The target is a NUMOD4 domain-containing protein from Microbacteriaceae.

Target sequence: MERTMNTEVVPLEDGFHRVSTPASGVIGFVREHNGRYEVLRGRVRQATRSEGQYSTMNVALIALTHA

Starting nanobody, numbered sequentially along the chain: QVQLVESGGGSVQAGGSLRLSCAASGSDSDLDSAGWFRQAPGKEREGVAALGIRFNFLYYANSVKGRFTVSLDNAKNTVYLQMNSLKPEDTALYYCAASRSGSTGLLSPGSYDYWGQGTQVTVSA

The two are predicted to dock like this:
Amino acid sequence: MERTMNTEVVPLEDGFHRVSTPASGVIGFVREHNGRYEVLRGRVRQATRSEGQYSTMNVALIALTHA
Amino acid sequence: QVQLVESGGGSVQAGGSLRLSCAASGSDSDLDSAGWFRQAPGKEREGVAALGIRFNFLYYANSVKGRFTVSLDNAKNTVYLQMNSLKPEDTALYYCAASRSGSTGLLSPGSYDYWGQGTQVTVSA
Repeated sequence: MERTMNTEVVPLEDGFHRVSTPASGVIGFVREHNGRYEVLRGRVRQATRSEGQYSTMNVALIALTHA
Repeated sequence: QVQLVESGGGSVQAGGSLRLSCAASGSDSDLDSAGWFRQAPGKEREGVAALGIRFNFLYYANSVKGRFTVSLDNAKNTVYLQMNSLKPEDTALYYCAASRSGSTGLLSPGSYDYWGQGTQVTVSA
């Protein structure tokens, strides 16, 4: 069973990517900056909790969606 | 080497629908990721929709989310773009792109090594 099924990613400005699922809506963001990918959990960009930085987008998305 | 062939382009009125297809073939046609890009005259090529096959992550430009759907038929090595509620600003030459290796920034052209020749989509008011 895959937790990432139907995960949708929408690139925004300044390296942010909004991440959503059908079950939960927006679950967080991944910010790409200087080749690193920061996981930001929360429904809105201004009110997120950082959950670490990762070297690739896929690993960041897995961390966000599998936490 | 991977060869990509697009089909399904054409002319429609605003509010209409089109479905683009991109068939992959070659000496090794297993794909890791695939995407759709578009370019209108005088503008830069932009990412429209893409999917990462291994993890089933779906990427959409904000301007098309809710109207376009990207999908894959793994048995046919064919990627589709279902385009609904078309607008004149969707008029462009649409390209299919693919990569055999993991990618970052799936709506970035630099993430892709293989490209089709493009299929024209024209949406009239």

All structures and binding outcomes here are computed predictions, with no experiment behind them.

## Mutant 1

Y59K with L107F is predicted to be strongly unfavorable for binding. In the starting design, our first reference, Y59 in CDR2 lies against target V9, and L107 in CDR3 against target P11. The mutant cannot be placed reliably. A charged lysine may suit valine poorly, but the two changes cannot be judged separately.

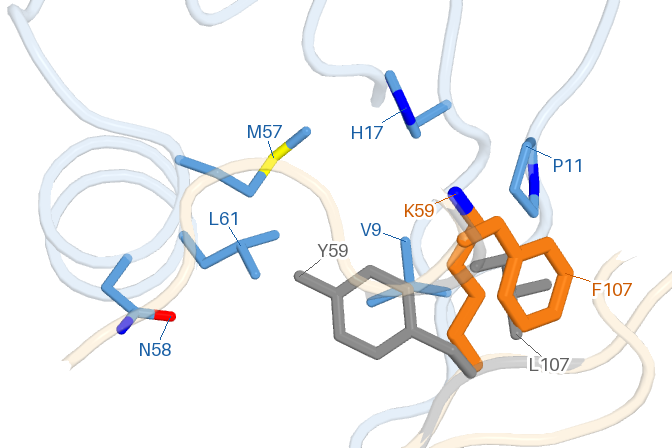
Y59K and L107F overlaid on the reference pose near target V9 and P11, with old side chains gray, new ones orange and target residues blue. Each close-up shows one of several predicted models, with close polar atoms joined by dashes; a bond that most other predictions lack is treated as absent in the text.

## Mutant 2

R54F with T104P seems, in the model, to hurt binding badly. R54 in CDR2 has no stable partner, while T104 in CDR3 rests against target Y37. No dependable pose emerges. Proline restricts the backbone and may distort CDR3.

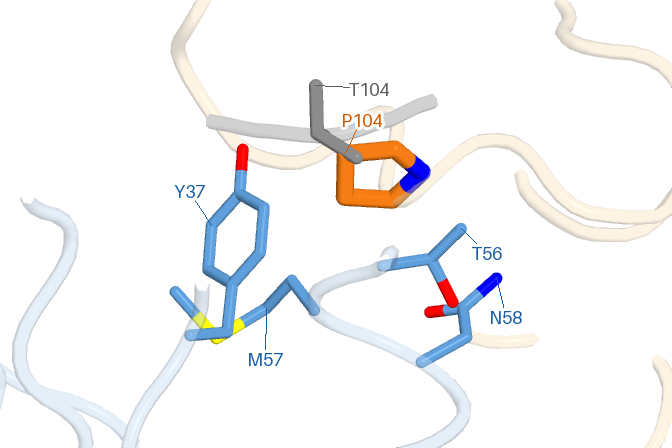
T104P near target Y37 and M57.

## Mutant 3

Per the model, R54K with L107S probably lowers affinity. Neither residue at 54 engages the target. Serine at 107 only grazes target P11 and H17, and binder L106 now lies against P11. The smaller, polar side chain plausibly covers the proline ring less well than leucine.

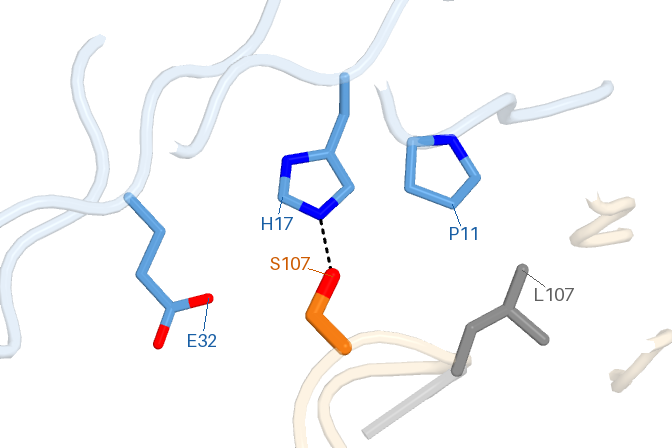
L107S near target P11 and H17, with the old binder overlaid on the new pose.

## Mutant 4

With L58R and T104S, the nanobody is expected to bind far more loosely. L58 in CDR2 forms backbone hydrogen bonds with target T7 and V9, pairing like a β-strand, and leans on E8. T104 touches target Y37. The mutant has no trustworthy pose, so its contacts cannot explain the loss.

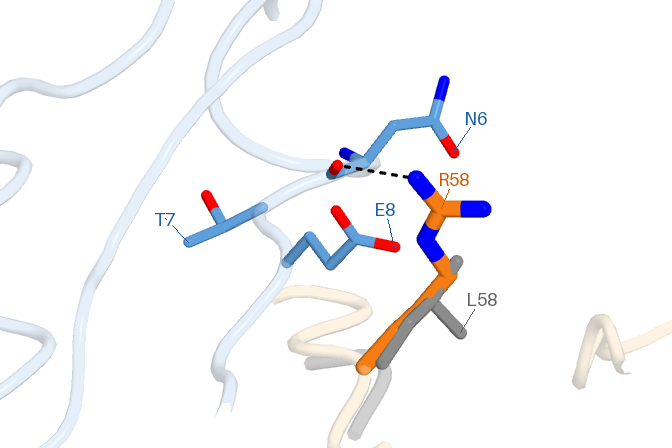
L58R near target N6, T7 and E8.

## Mutant 5

For F57Y with L58V, predicted affinity falls far below the reference. F57 in CDR2 nestles among target T7, N58, L61 and I62, and L58 pairs with the target backbone. The model cannot settle on a complex. Tyrosine brings a hydroxyl into a partly hydrophobic site and valine branches close to the backbone; either could interfere.

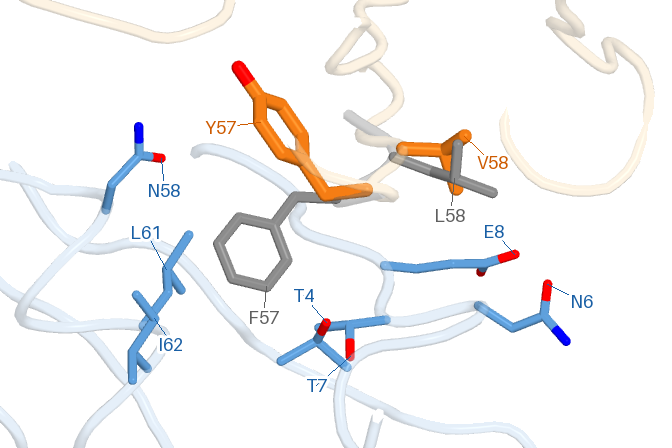
F57Y and L58V overlaid on the reference pose near target T7, N58, L61 and I62.

## Mutant 6

G52N with T104N is predicted to be strongly favorable for binding. G52 in CDR2 has no lasting contact, whereas N52 brushes target N58. N104 keeps the contact with target Y37 and adds a hydrogen bond to the backbone of target M57. That bond may help anchor CDR3, though neither change can take sole credit. Both enter the new reference.

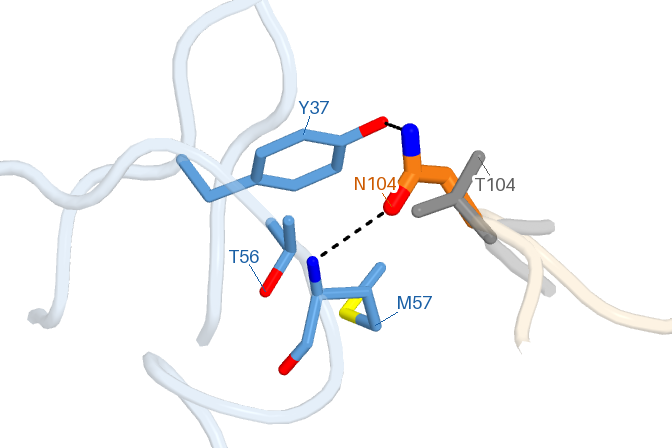
T104N near target Y37, T56 and M57.

## Mutant 7

N56F with Y59A appears to hurt modelled binding severely. N56 in CDR2 only skims target N6 and T7, while Y59 covers target V9. The mutant's placement is uncertain. Alanine probably leaves V9 uncovered, and a bulky ring at 56 may add to the trouble.

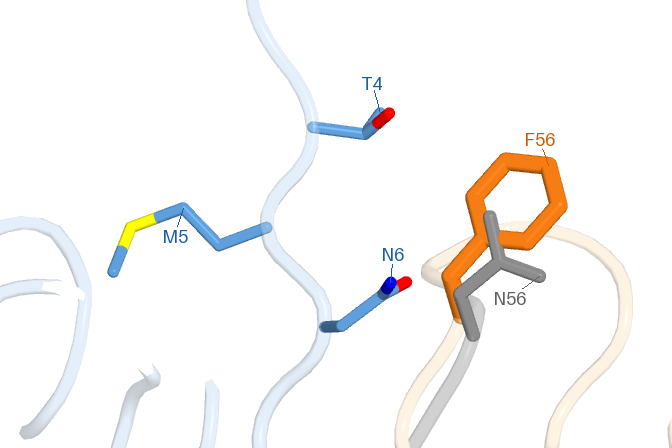
N56F near target T4, M5 and N6.

## Mutant 8

According to the model, F57Y with L107V probably lowers affinity sharply. In the reference, F57 meets target T7, N58 and L61, and L107 meets target P11. Again there is no reliable pose. F57Y has now fared badly with different partners, which suggests, without proving, that its hydroxyl is unwelcome.

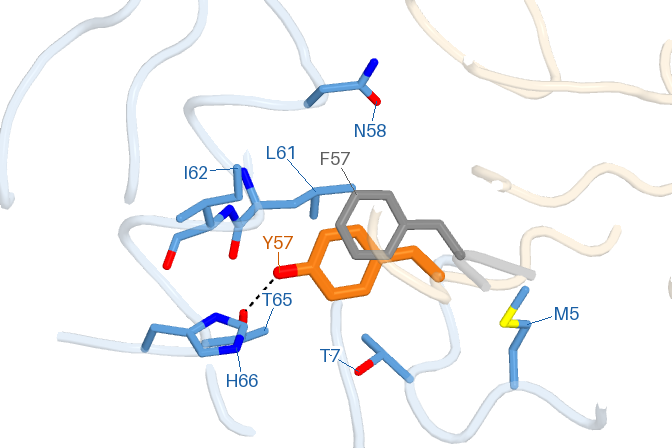
F57Y near target T7, N58, L61 and I62.

## Mutant 9

Carrying L58I and Y59K, the nanobody is predicted to bind much more loosely. In the reference, L58 touches target N6 and bonds to the backbone of T7 and V9, while Y59 covers V9. No convincing complex forms in the model, perhaps because both changes disturb the segment that pairs with the target.

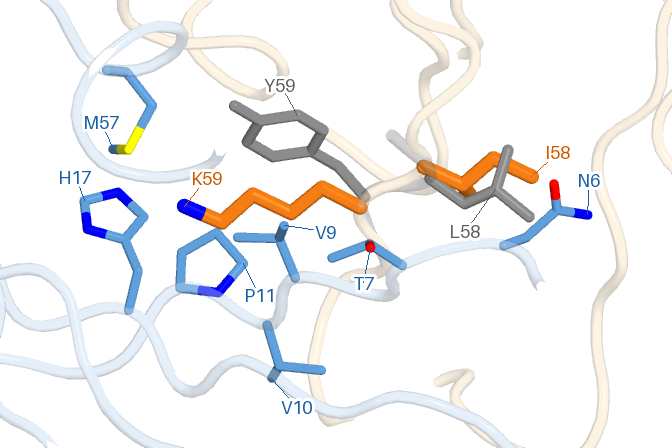
L58I and Y59K overlaid on the reference pose near target N6, T7 and V9.

## Mutant 10

For L58I alone, computed affinity is greatly diminished. The backbone bonds to target T7 and V9 survive, but the side chain now meets M5 and E8 instead of N6. Binder R19, L51 and N56 gain contacts with target E2, M5 and R3 respectively, while F57 loses target N58. Isoleucine's branch near the backbone may force this rearrangement, and the added contacts evidently do not compensate.

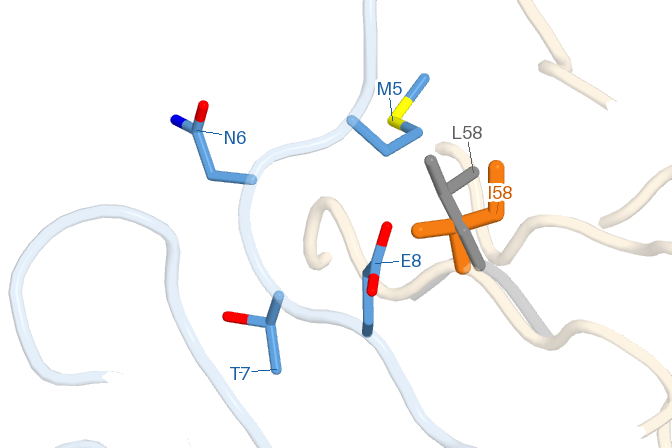
L58I near target M5, N6, T7 and E8.

## Mutant 11

N52K with L58P has a strongly unfavorable predicted effect. N52 lightly touches target N58, and L58 bonds to the backbone of target T7 and V9. The mutant has no credible pose. Proline lacks the amide hydrogen needed for that pairing, a likely cause, although lysine may contribute.

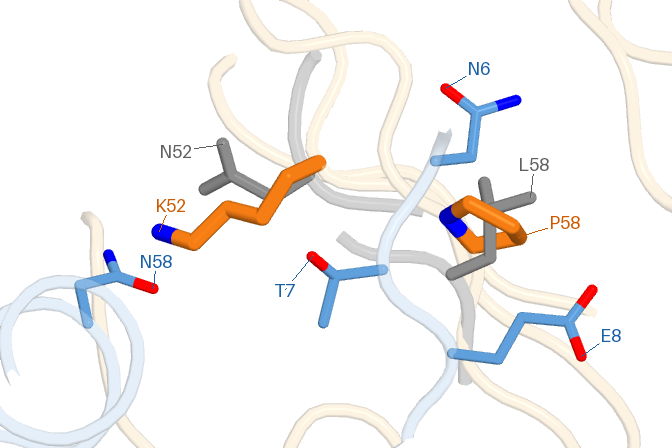
N52K and L58P overlaid on the reference pose near target T7, E8 and N58.

## Mutant 12

F55L with N56D seems to hurt binding in the prediction. Leucine at 55, in CDR2, keeps phenylalanine's contacts with target N58 and I62. D56 trades light contact with target N6 and T7 for a salt bridge to R3 and contact with M5. Binder R19, I53 and L72 also engage the target's N-terminus, while F57 loses target N58. As with L58I, gripping that tail coincides with a poorer result.

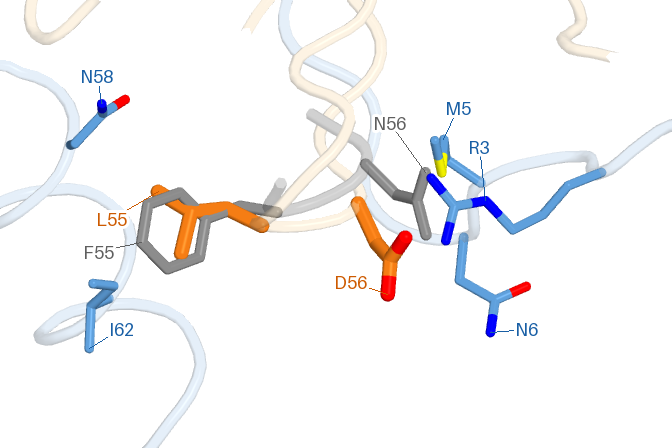
F55L and N56D near target R3, M5, N58 and I62.

## Mutant 13

Per the model, F55E probably lowers affinity. Phenylalanine lies against both N58 and I62 on the target helix, whereas glutamate keeps only I62. A charged side chain is presumably a poor substitute for a flat ring on this surface.

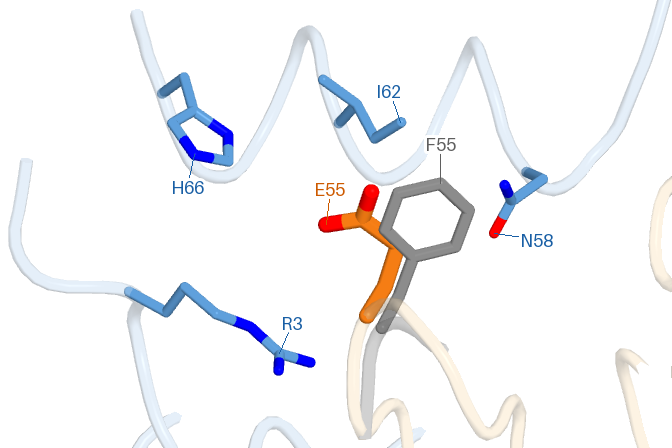
F55E near target N58 and I62.

## Mutant 14

With F55Y and N56Q, the nanobody is expected to bind more tightly. Y55 preserves the ring's contacts with target N58 and I62. Q56 still grazes target T7, but no longer N6. These similar contacts do not explain the gain or show which change supplies it. Both are carried into the reference.

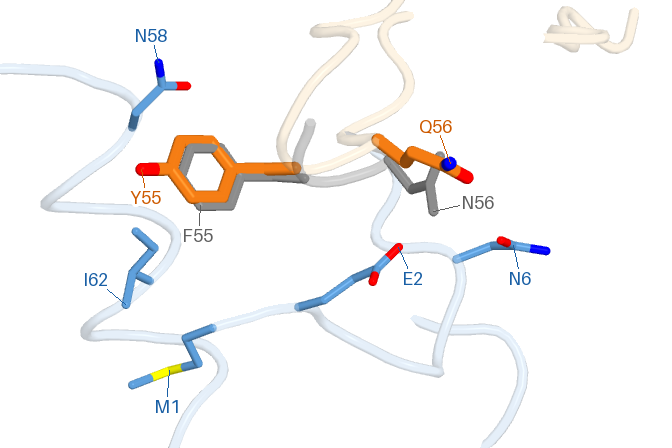
F55Y and N56Q near target N6, N58 and I62.

## Mutant 15

For Y55V with N104W, predicted affinity drops steeply. Valine hardly reaches target N58 and I62, which tyrosine covers. In the reference, N104 lies against target Y37 and M57, hydrogen bonding to Y37 and the M57 backbone; tryptophan merely brushes Y37. Binder Q56 gains contact with target M5. One replacement is plausibly too small and the other too large.

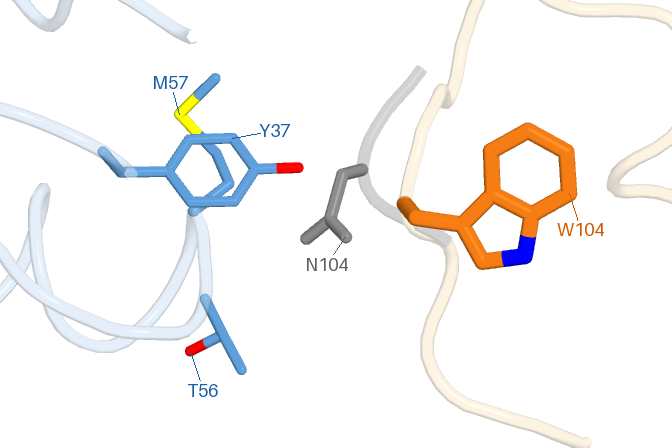
N104W near target Y37, T56 and M57.

## Mutant 16

L58K with N104S is predicted to be roughly neutral for binding. K58 keeps the backbone bonds to target T7 and V9 but loses leucine's contacts with N6 and E8. S104 has no persistent contact with Y37 or M57. The lost contacts leave this tolerance unexplained, and they warn against calling either leucine or asparagine indispensable. The reference stays unchanged.

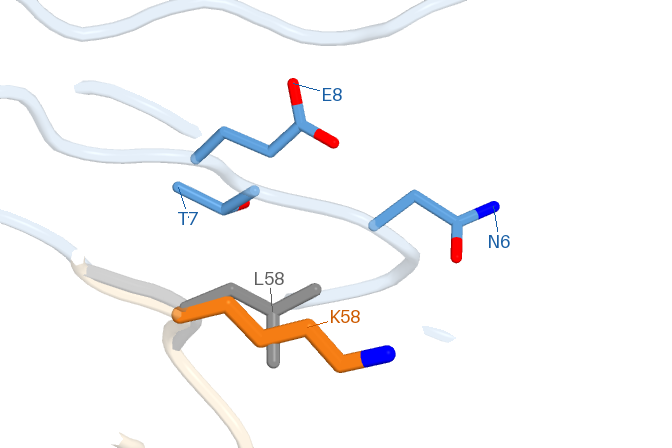
L58K near target N6, T7 and E8.

## Mutant 17

N104D seems not to matter for modelled binding. Aspartate reproduces asparagine's contacts, including the hydrogen bonds to target Y37 and the M57 backbone. Both side chains have a similar shape and can accept hydrogen bonds, which probably explains the match. The reference keeps N104.

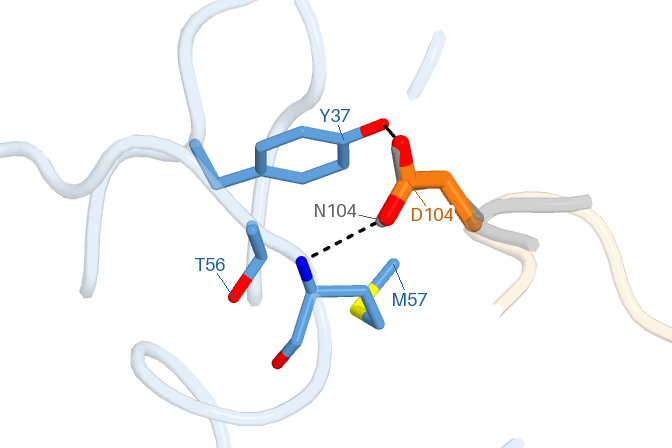
N104D near target Y37, T56 and M57.

## Mutant 18

By the model's account, G102E probably boosts affinity. Glycine at this CDR3 position has no stable contact, whereas glutamate hydrogen bonds to target N58. Its carboxylate is a natural acceptor for an asparagine amide, so this bond is the likely source of the gain. E102 joins the reference.

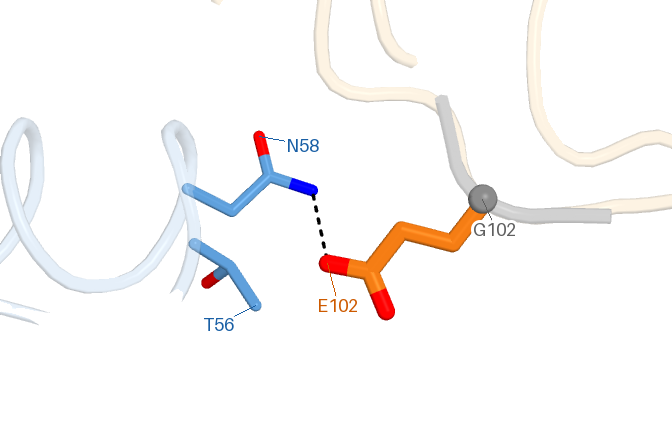
G102E near target T56 and N58.

## Mutant 19

With Y59F and L107F, the nanobody is predicted to bind more loosely. F59 still covers target V9 and F107 still meets target P11, but binder N104 loses its hydrogen bond to target Y37. A small shift in CDR3 is possible, though the tolerance of S104 makes that lost bond an incomplete explanation.

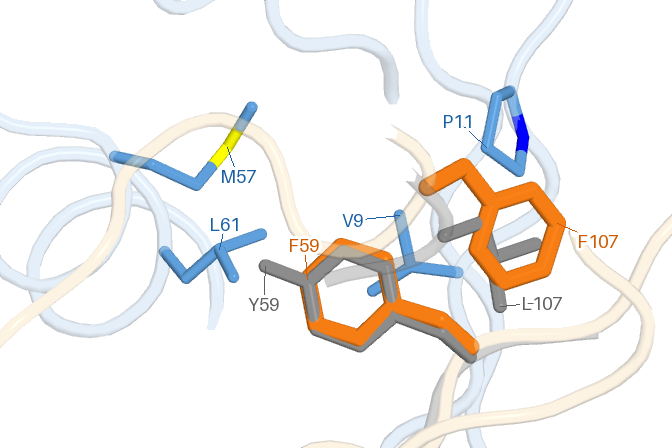
Y59F and L107F near target V9 and P11.

## What this target wants

The best design is mutant 18, carrying G52N, F55Y, N56Q, G102E and T104N. Its interface is confidently modelled, and it is predicted to bind far better than the start.

Final sequence: QVQLVESGGGSVQAGGSLRLSCAASGSDSDLDSAGWFRQAPGKEREGVAALNIRYQFLYYANSVKGRFTVSLDNAKNTVYLQMNSLKPEDTALYYCAASRSESNGLLSPGSYDYWGQGTQVTVSA

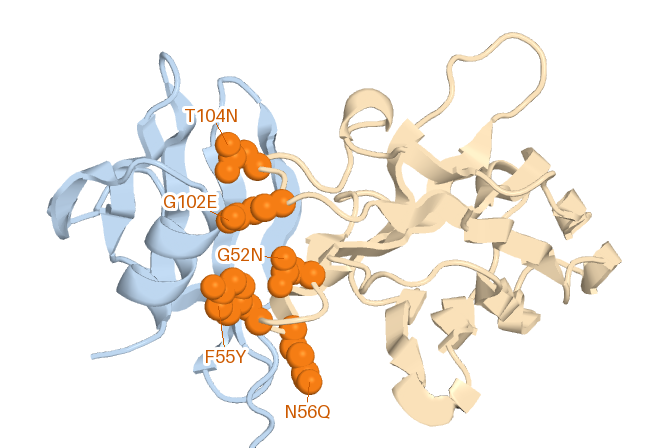
The final complex, with the target pale blue, the binder pale orange and side chains that differ from the start as orange spheres.

The predictions favor backbone pairing of binder positions 58 and 60 with target T7 and V9. Leucine suits 58, and lysine is tolerated alongside N104S. Isoleucine is disfavored, as are the mutants containing valine, proline or arginine there. The framework, never varied, supports this pairing: Y60 lies against target E8, K65 forms a salt bridge with E8, and N62 touches V10 and hydrogen bonds to R18.

Against the target helix bearing N58, L61 and I62, the predictions favor rings: phenylalanine at binder 57, and tyrosine at 55 together with Q56. They also favor keeping Y59 over target V9 and L107 over P11, although 57, 59 and 107 change only in paired mutants. In CDR3, they favor glutamate at 102 to bond with target N58, and a compact polar residue such as asparagine or aspartate at 104, beside target Y37 and M57.

They argue against a small or acidic side chain at 55, tyrosine at 57, proline or tryptophan at 104, and new contacts with the target's N-terminal tail that come at the expense of those between F57 and the helix.